Substitutions in a nanobody against ribosomal protein uL18

The nanobody covers a patch of the bacterial large ribosomal subunit protein uL18 where a helix runs beside several loops, presenting hydrophobic side chains bordered by charged ones. All structures and binding effects described here are predicted by computation, not measured.

Target: MATARDRKRKKIRAKISGTSTRPRLSVFKSNTAIYAQLIDDEKASTLVSASGSDAGKVGQEIAKKAIAKKINKIVFDRGGYIYTGKILALAEGARKAGLKF

Starting nanobody: QVQLQESGGGLVQAGGSLRLSCAASERTSGDVIVGWFRQAPGREREFLAQIEWSSGNTYYAESVKDRTTISRDNAKNTVYLEMNNLNADDTGIYFCAALVLSSGPRSTFKLYWGQGTQVTVSS

The predicted pose of the binder on its target:
């Protein structure tokens, strides 16, 4: 049985679509870590990922991995959850490391 | 299009306090994360604090959390940064930033910046 979170994530993805050249940034927080992924929705694949407890470092790490794959532009997927933590720090970390938005 | 206007900068005595304001020109249709950064001469911008507009939830950089408060006033569409016990290292240009979290079919990742306001801490 799909969870409410799974159904909500499907609805969000129908409105936002990442590509290999402009992938979708998905950010998710658990009790222990912040997870970031760049997703190519056309190929249904995760291009790069990063996680950790420090949002700024996660942003920098995901951006460095993206740039290594020649990805410098993204679209944002805030997910179906209210992410109330450190999203601005993550976003600035990614921007400082070279992602454009 | 969102425009951010900082105010409240200027000359402050060491050991004193500042209260900066960031007024937005328009309400956005979606949720917004508003925050503050600063840039000392010759350095990169440093994150200070953020607040989520819809919930009021806050997050602070470790280096300033013990003397810094971020807050909002919904009626004035304004976010405030208060910082106490200032010293010379707090001198710099303070920037307001907004990360707009649109929920529409054209959701985009947009980070808006204000022009900045100078804070100078004298001894």
């Amino acid at each position: 049985m799909a969870t409410a979170r799974d159904r909500k994530r499907k609805k969000i993805r129908a409105k936002i679509s990442g590509t290999s050249t402009r992938p979708r940034l998905s950010v998710f927080k658990s009790n222990t870590a912040i997870y970031a992924q760049l997703i190519d929705d056309e190929k249904a694949s995760t291009l790069v990922s990063a996680s950790g407890s420090d949002a700024g470092k996660v942003g920098q790490e995901i951006a460095k991995k993206a740039i290594a794959k020649k990805i410098n532009k993204i679209v944002f997927d805030r997910g179906g959850y209210i992410y109330t933590g450190k999203i601005l720090a993550l976003a600035e970390g990614a921007r400082k490391a070279g992602l454009k938005f | 299009q969102v425009q951010l206007q900082e105010s409240g900068g200027g000359l402050v005595q060491a050991g004193g306090s500042l209260r900066l304001s960031c007024a937005a020109s328009e309400r956005t249709s979606g949720d917004v994360i508003v925050g503050w950064f600063r840039q000392a001469p010759g350095r990169e911008r440093e994150f200070l604090a953020q607040i989520e507009w819809s919930s009021g939830n806050t997050y602070y950089a470790e280096s300033v959390k013990d003397r810094t408060t971020i807050s909002r006033d919904n009626a004035k569409n304004t976010v405030y940064l208060e910082m106490n016990n200032l010293n010379a290292d707090d001198t710099g240009i303070y920037f307001c930033a907004a990360l707009v979290l649109s929920s529409g079919p054209r959701s985009t990742f947009k980070l808006y910046w204000g022009q900045g306001t100078q804070v100078t801490v004298s001894s």

Numbering is sequential along each chain, with no antibody scheme applied. Initially, nanobody Ile33, Phe37, Phe47 and Gln50 gather around target Leu88 in the helix, while CDR3, the third binding loop, reaches target Ile74, Phe76 and Phe101. Each mutant is made from and compared with the reference, the best design so far.

Mutant 1. Gln50→Leu underperforms in silico. In CDR2, Gln50 hydrogen-bonds to the backbone of target Gly85 and Leu88 and rests against the Leu88 side chain. Leucine cannot make those bonds, which may be why the model finds no reliable placement for the mutant.

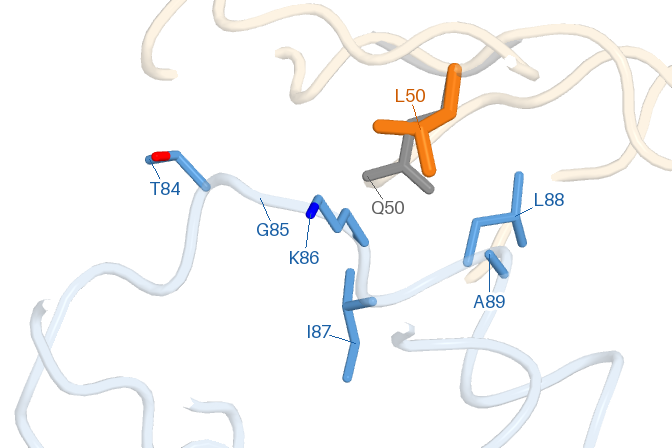
Gln50→Leu overlaid on the earlier pose near target Gly85 and Leu88, with the old side chain gray, the new one orange and target residues blue. Throughout, dashed lines are the polar contacts of just the one model drawn; some don't hold up in repeat predictions, and the text doesn't count them.

Mutant 2. Gly35→Trp is expected to hurt. This CDR1 glycine just grazes target Leu88, and with tryptophan the pose becomes uncertain. The apparent gap is probably too tight for a double ring.

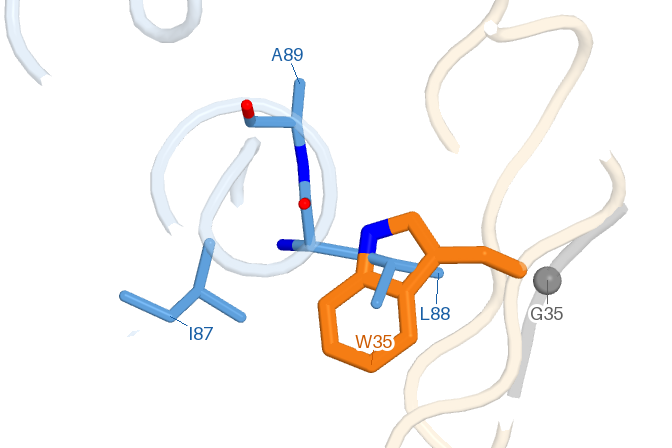
Gly35→Trp overlaid on the earlier pose beside target Ile87, Leu88 and Ala89.

Mutant 3. Asp31→Leu + Ser55→Gln + Leu99→Phe is less likely to bind, by the model, and has no dependable pose. In the reference, Asp31 brushes target Arg78, Ser55 has no steady partner, and CDR3's Leu99 lies against target Ile87. Crowding at 99 is plausible, but the three effects cannot be separated.

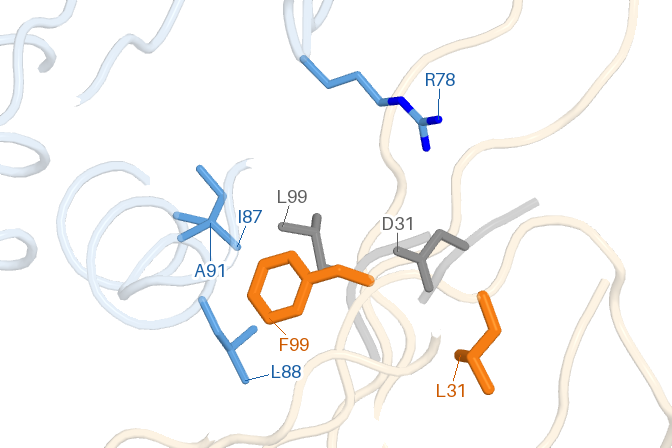
Leu99→Phe and Asp31→Leu overlaid on the earlier pose with target Arg78, Ile87 and Leu88.

Mutant 4. Phe109→Pro outperforms the reference in silico and replaces it. Proline meets the same target residues as phenylalanine: Ile74, Phe76 and Phe101. Meanwhile, Leu99 reaches target Phe101, Tyr59 reaches target Thr84, and Ser102 hydrogen-bonds to the target's Phe76 backbone. A smaller, conformationally restricted residue may let CDR3 settle closer.

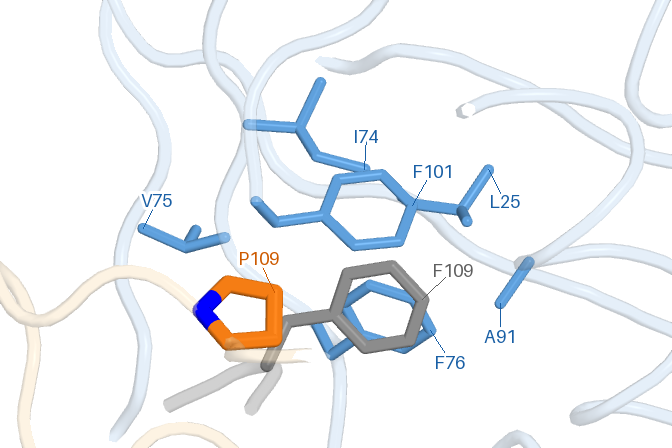
Phe109→Pro against target Ile74, Phe76 and Phe101.

Mutant 5. Gly35→His is predicted to be very harmful. The glycine's light touch on target Leu88 gives way to an unresolved binding mode. Histidine is smaller than tryptophan, yet apparently still too large here.

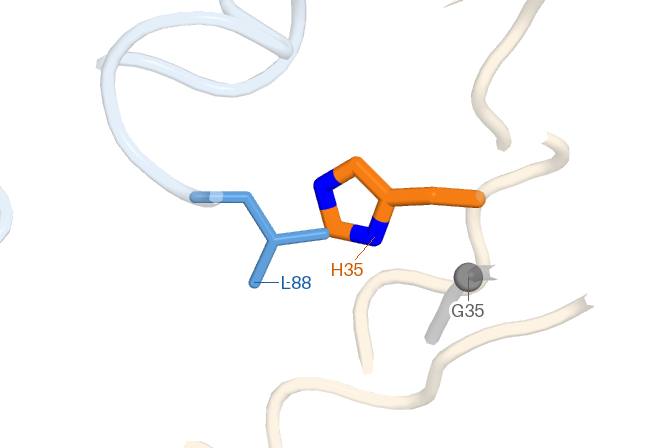
Gly35→His beside target Leu88.

Mutant 6. Gln50→Pro + Leu99→Lys + Ser107→Asp underperforms badly in silico, with no convincing pose. Proline removes Gln50's bonds to the target backbone, and lysine brings charge where Leu99 nestles among target Phe76, Ala91 and Phe101. Either could be costly, and a contribution from position 107, which only skimmed target Val75, cannot be excluded.

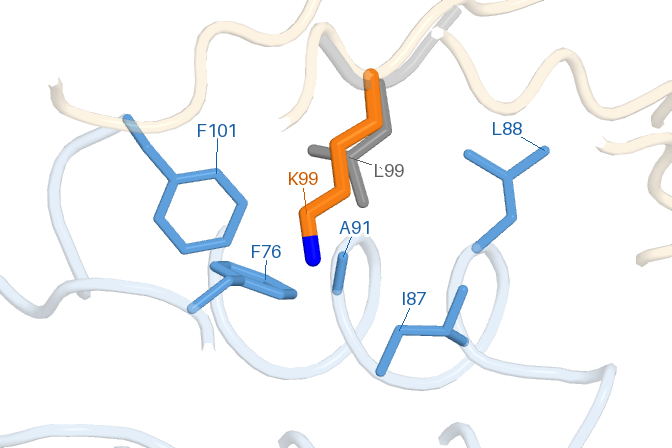
Leu99→Lys overlaid on the earlier pose among target Phe76, Ala91 and Phe101.

Mutant 7. Glu52→Gln is expected to help and becomes the reference. The CDR2 glutamate had no steady contact, whereas glutamine hydrogen-bonds to the backbone of target Tyr81 and Tyr83. An amide can donate to backbone carbonyls, as a carboxylate cannot, which likely explains the gain. Ser55 also meets target Ile82, and the Ser107 backbone bonds to target Arg22.

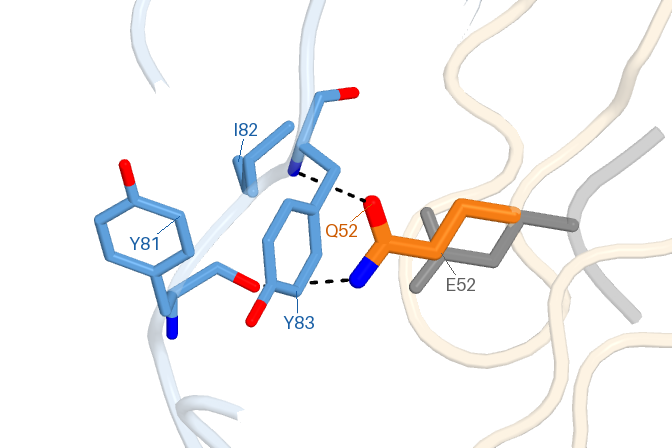
Glu52→Gln beside target Tyr81, Ile82 and Tyr83.

Mutant 8. With Leu101→Phe, the nanobody is less likely to bind, by the model. Both side chains lie against target Phe76 and Tyr83, so the ring adds no partner, while Ser107 loses its bond to target Arg22. The extra bulk may nudge this version of CDR3 out of position.

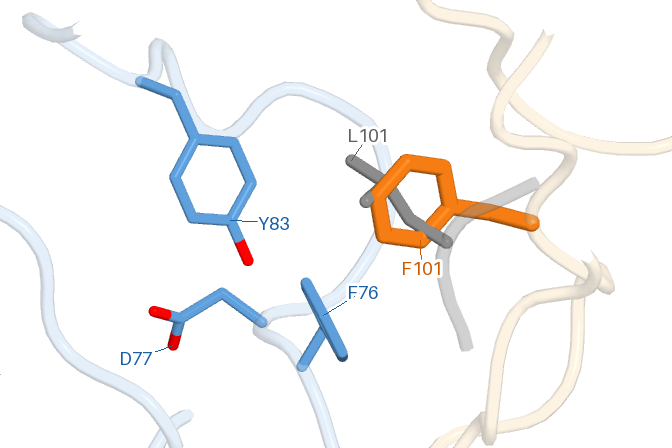
Leu101→Phe near target Phe76 and Tyr83.

Mutant 9. Tyr59→Arg is expected to hurt severely. The CDR2 tyrosine lies against target Lys29, Gly85 and Lys86, and the arginine mutant cannot be placed with confidence. Trading a flat ring for a positive charge between two lysines probably sacrifices packing and adds repulsion.

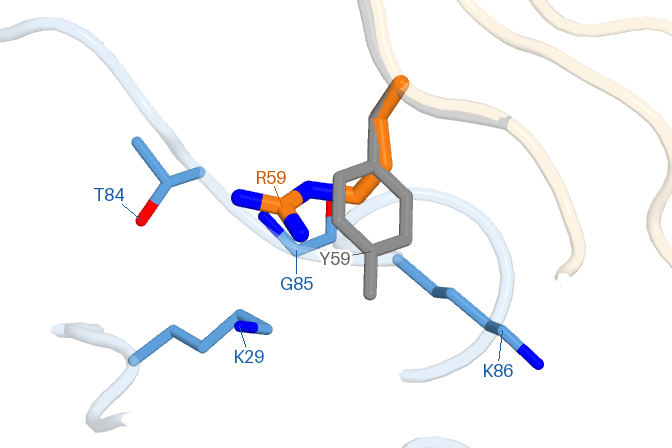
Tyr59→Arg overlaid on the earlier pose near target Lys29, Gly85 and Lys86.

Mutant 10. Asp31→Gly is predicted to be harmful. Asp31 has no steady contact, and glycine merely skims target Gly79 and Gly80. Ile33 loses target Tyr83 and Leu88, and Asn57 loses target Ile82, perhaps because CDR1 loosens. Framework gains, Phe37 against target Glu92 and a Glu44 salt bridge to target Lys96, apparently fail to compensate.

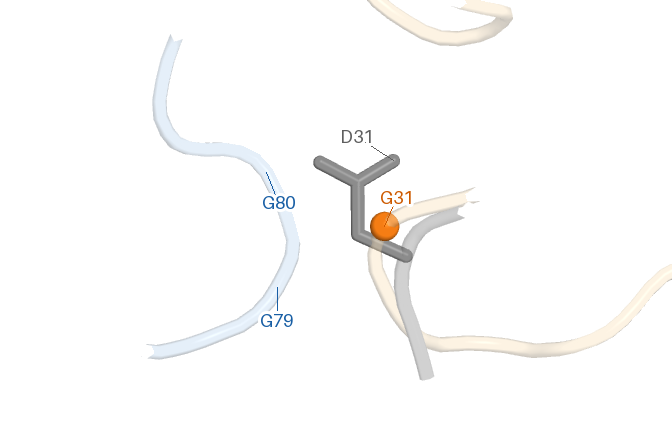
Asp31→Gly near target Gly79 and Gly80.

Mutant 11. Leu101→Phe + Arg106→Pro + Thr108→Asp underperforms in silico. Asp108 turns threonine's faint contact with target Arg22 into a salt bridge, Pro106 brushes that arginine as Arg106 did, and position 101 keeps its partners. However, Gln52 loses both backbone bonds, and Arg45 approaches the like-charged target Arg95. The combination could be masking a useful substitution.

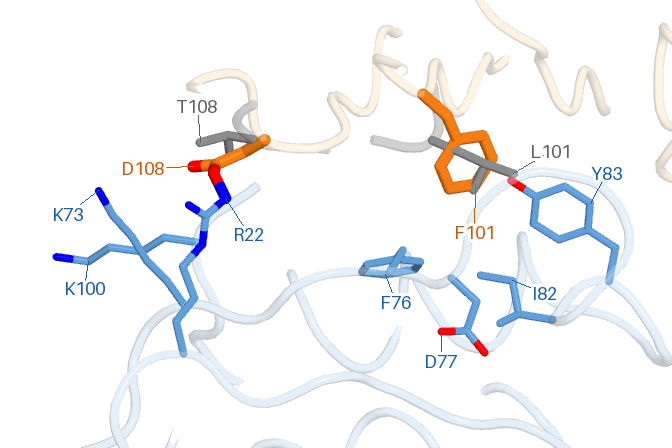
Leu101→Phe and Thr108→Asp with target Arg22, Phe76 and Tyr83.

Mutant 12. Asn57→Lys is predicted to be harmless but no better, so the reference stays. Either CDR2 side chain leans on target Ile82, and the added charge finds no partner. Contacts gained and lost along the target helix seem to cancel.

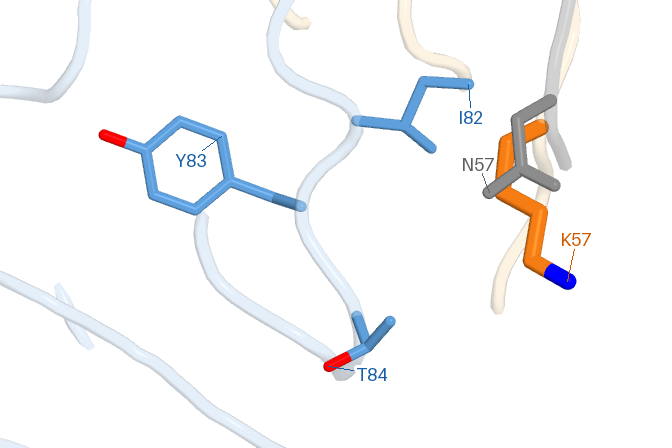
Asn57→Lys beside target Ile82, Tyr83 and Thr84.

Mutant 13. Ser102→Val makes binding far less likely, by the model. Serine lightly touches target Val75, Phe76 and Arg78; valine is similarly loose against target Ile16, Val75 and Arg78, and Ser55 loses target Ile82. These modest changes do not explain so large a drop.

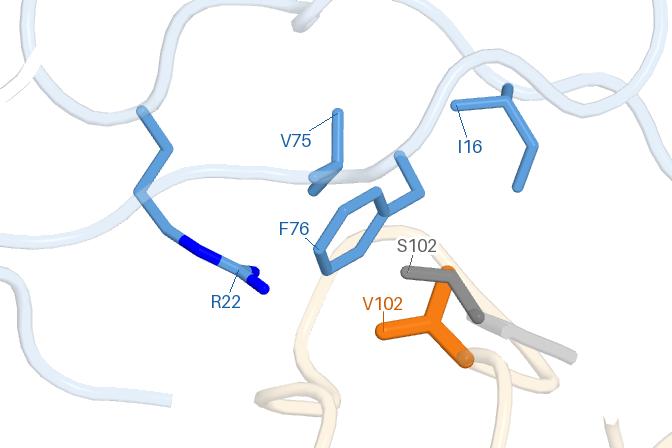
Ser102→Val near target Ile16, Val75 and Phe76.

Mutant 14. Asp31→Gly + Thr108→Asp + Leu111→Phe outperforms in silico, and all three carry forward. Phe111 keeps leucine's contacts with target Glu92, Arg95 and Phe101 and extends to Leu88 and Ala91. Asp108 forms a salt bridge with target Arg22, although Arg106 now sits near that same positive charge and Ser107 loses its bond to it. Gly31 has no steady contact and was unfavorable alone, so the CDR3 pair is the likelier source of the gain, though neither is isolated.

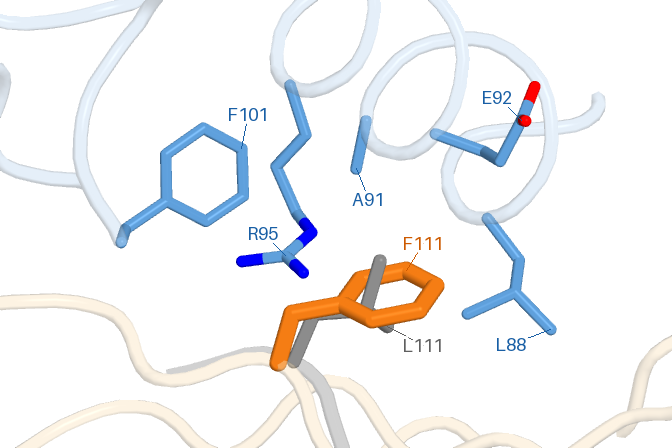
Leu111→Phe among target Leu88, Ala91, Glu92, Arg95 and Phe101.

Mutant 15. Gln50→Glu + Leu101→Glu + Asp108→Tyr is predicted to be strongly harmful and yields no trustworthy pose. It removes the amide bonded to the backbone of target Gly85, Ile87 and Leu88, the hydrophobic contact with target Phe76, and the salt bridge to target Arg22. Any of these losses could be responsible.

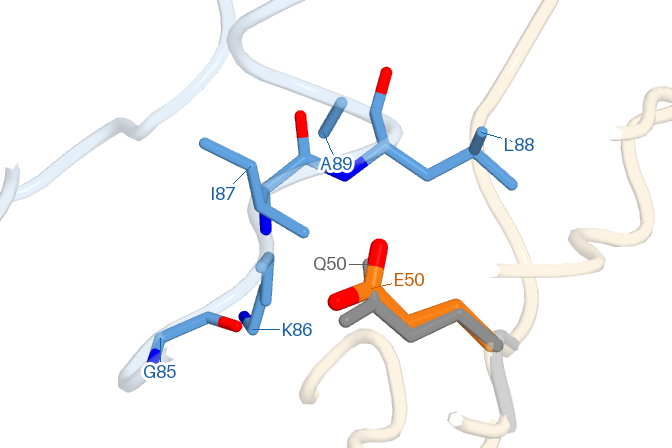
Gln50→Glu overlaid on the earlier pose beside target Gly85, Ile87 and Leu88.

Mutant 16. Pro105→Asn + Asp108→Asn + Phe111→His falls far short of the reference in silico, and its placement is uncertain. Pro105 only grazed target Lys15, Ile16 and Arg78, but may have braced CDR3. Asn108 lacks the charge that paired with target Arg22, and histidine is a more polar partner for target Leu88, Ala91 and Phe101. Their shares of the loss are unknown.

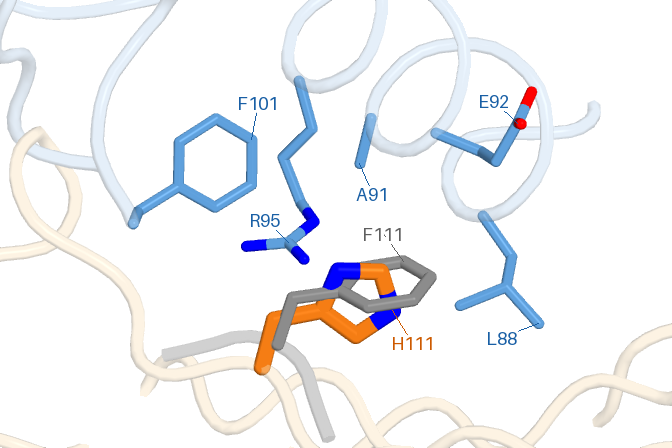
Phe111→His overlaid on the earlier pose near target Leu88, Ala91 and Phe101.

Mutant 17. Leu101→Phe, on the current reference, is expected neither to help nor to hurt and is not kept. The ring retains target Phe76 and adds Tyr83, while Tyr59 loses target Lys29. The Ser107 bond it displaced in mutant 8 is already absent, which may explain the milder result.

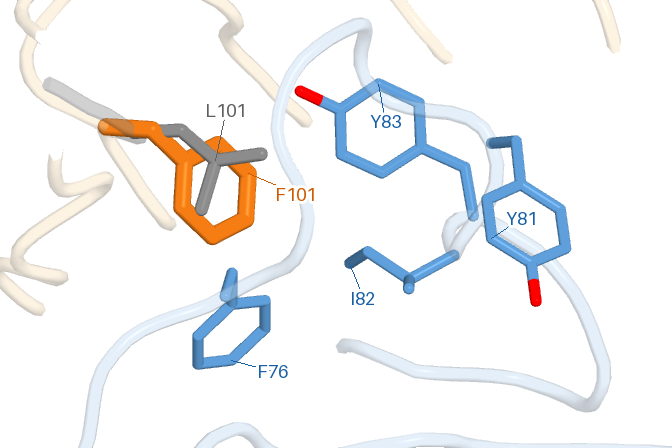
Leu101→Phe with target Phe76, Tyr81 and Tyr83.

Mutant 18. Gly35→Lys is much less likely to bind, by the model. Like tryptophan and histidine, lysine leaves no credible pose where glycine grazed target Leu88. That even a flexible chain fares poorly suggests a lack of room, perhaps compounded by burying a charge.

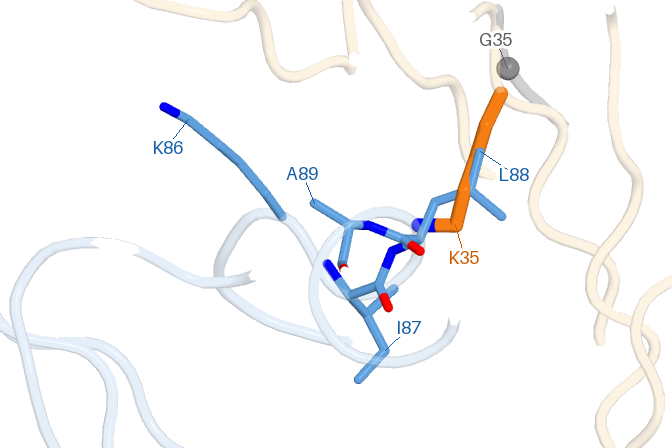
Gly35→Lys overlaid on the earlier pose beside target Ile87, Leu88 and Ala89.

Mutant 19. Arg106→Pro is predicted to be helpful and is kept. Arginine placed a positive charge near target Arg22; proline instead rests on target Val75, and Ser107 gains a hydrogen bond to the target's Gly79 backbone. Relieved repulsion and a firmer loop are plausible reasons for a benefit that was not visible within mutant 11.

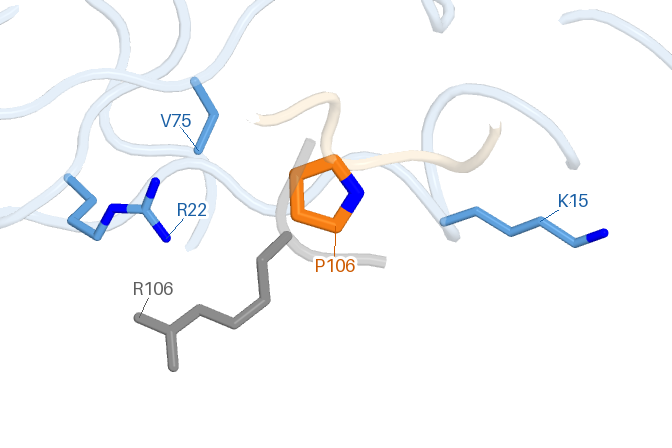
Arg106→Pro near target Lys15, Arg22 and Val75.

Mutant 19 is the best design overall. It carries Asp31→Gly + Glu52→Gln + Arg106→Pro + Thr108→Asp + Phe109→Pro + Leu111→Phe, has a confidently modelled interface, and far outperforms the starting nanobody in silico.

Final nanobody: QVQLQESGGGLVQAGGSLRLSCAASERTSGGVIVGWFRQAPGREREFLAQIQWSSGNTYYAESVKDRTTISRDNAKNTVYLEMNNLNADDTGIYFCAALVLSSGPPSDPKFYWGQGTQVTVSS

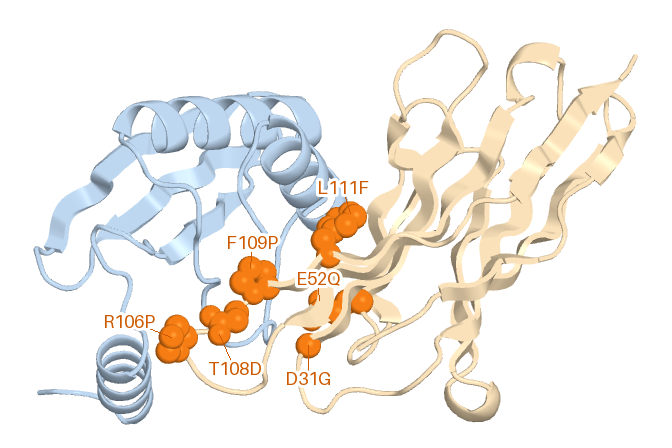
The final complex, with the target pale blue, the nanobody pale orange and side chains that differ from the start as orange spheres.

Against this target, the predictions favor nonpolar cover for Phe76, Leu88, Ala91 and Phe101, supplied by nanobody Leu99, Leu101, Pro109 and Phe111, with framework Phe37 and Phe47 also meeting Leu88. Size has to suit the site: compact proline is preferred at 109, while a larger ring at 101 brings no gain. The target's exposed backbone favors neutral amides, with Gln50 bonding to Gly85, Ile87 and Leu88, and Gln52 to Gly80 and Tyr81.

At the basic rim, the predictions favor nanobody Tyr59 against target Lys29 and Lys86, and proline at 106 against target Val75. Acidic Asp108 and Glu44 pair with target Arg22 and Lys96, though neither is tested alone. The changes to avoid, by the model, are bulky residues at nanobody position 35, loss of the amide at 50, valine in place of Ser102, and arginine at 59 or 106, where the target is already positively charged.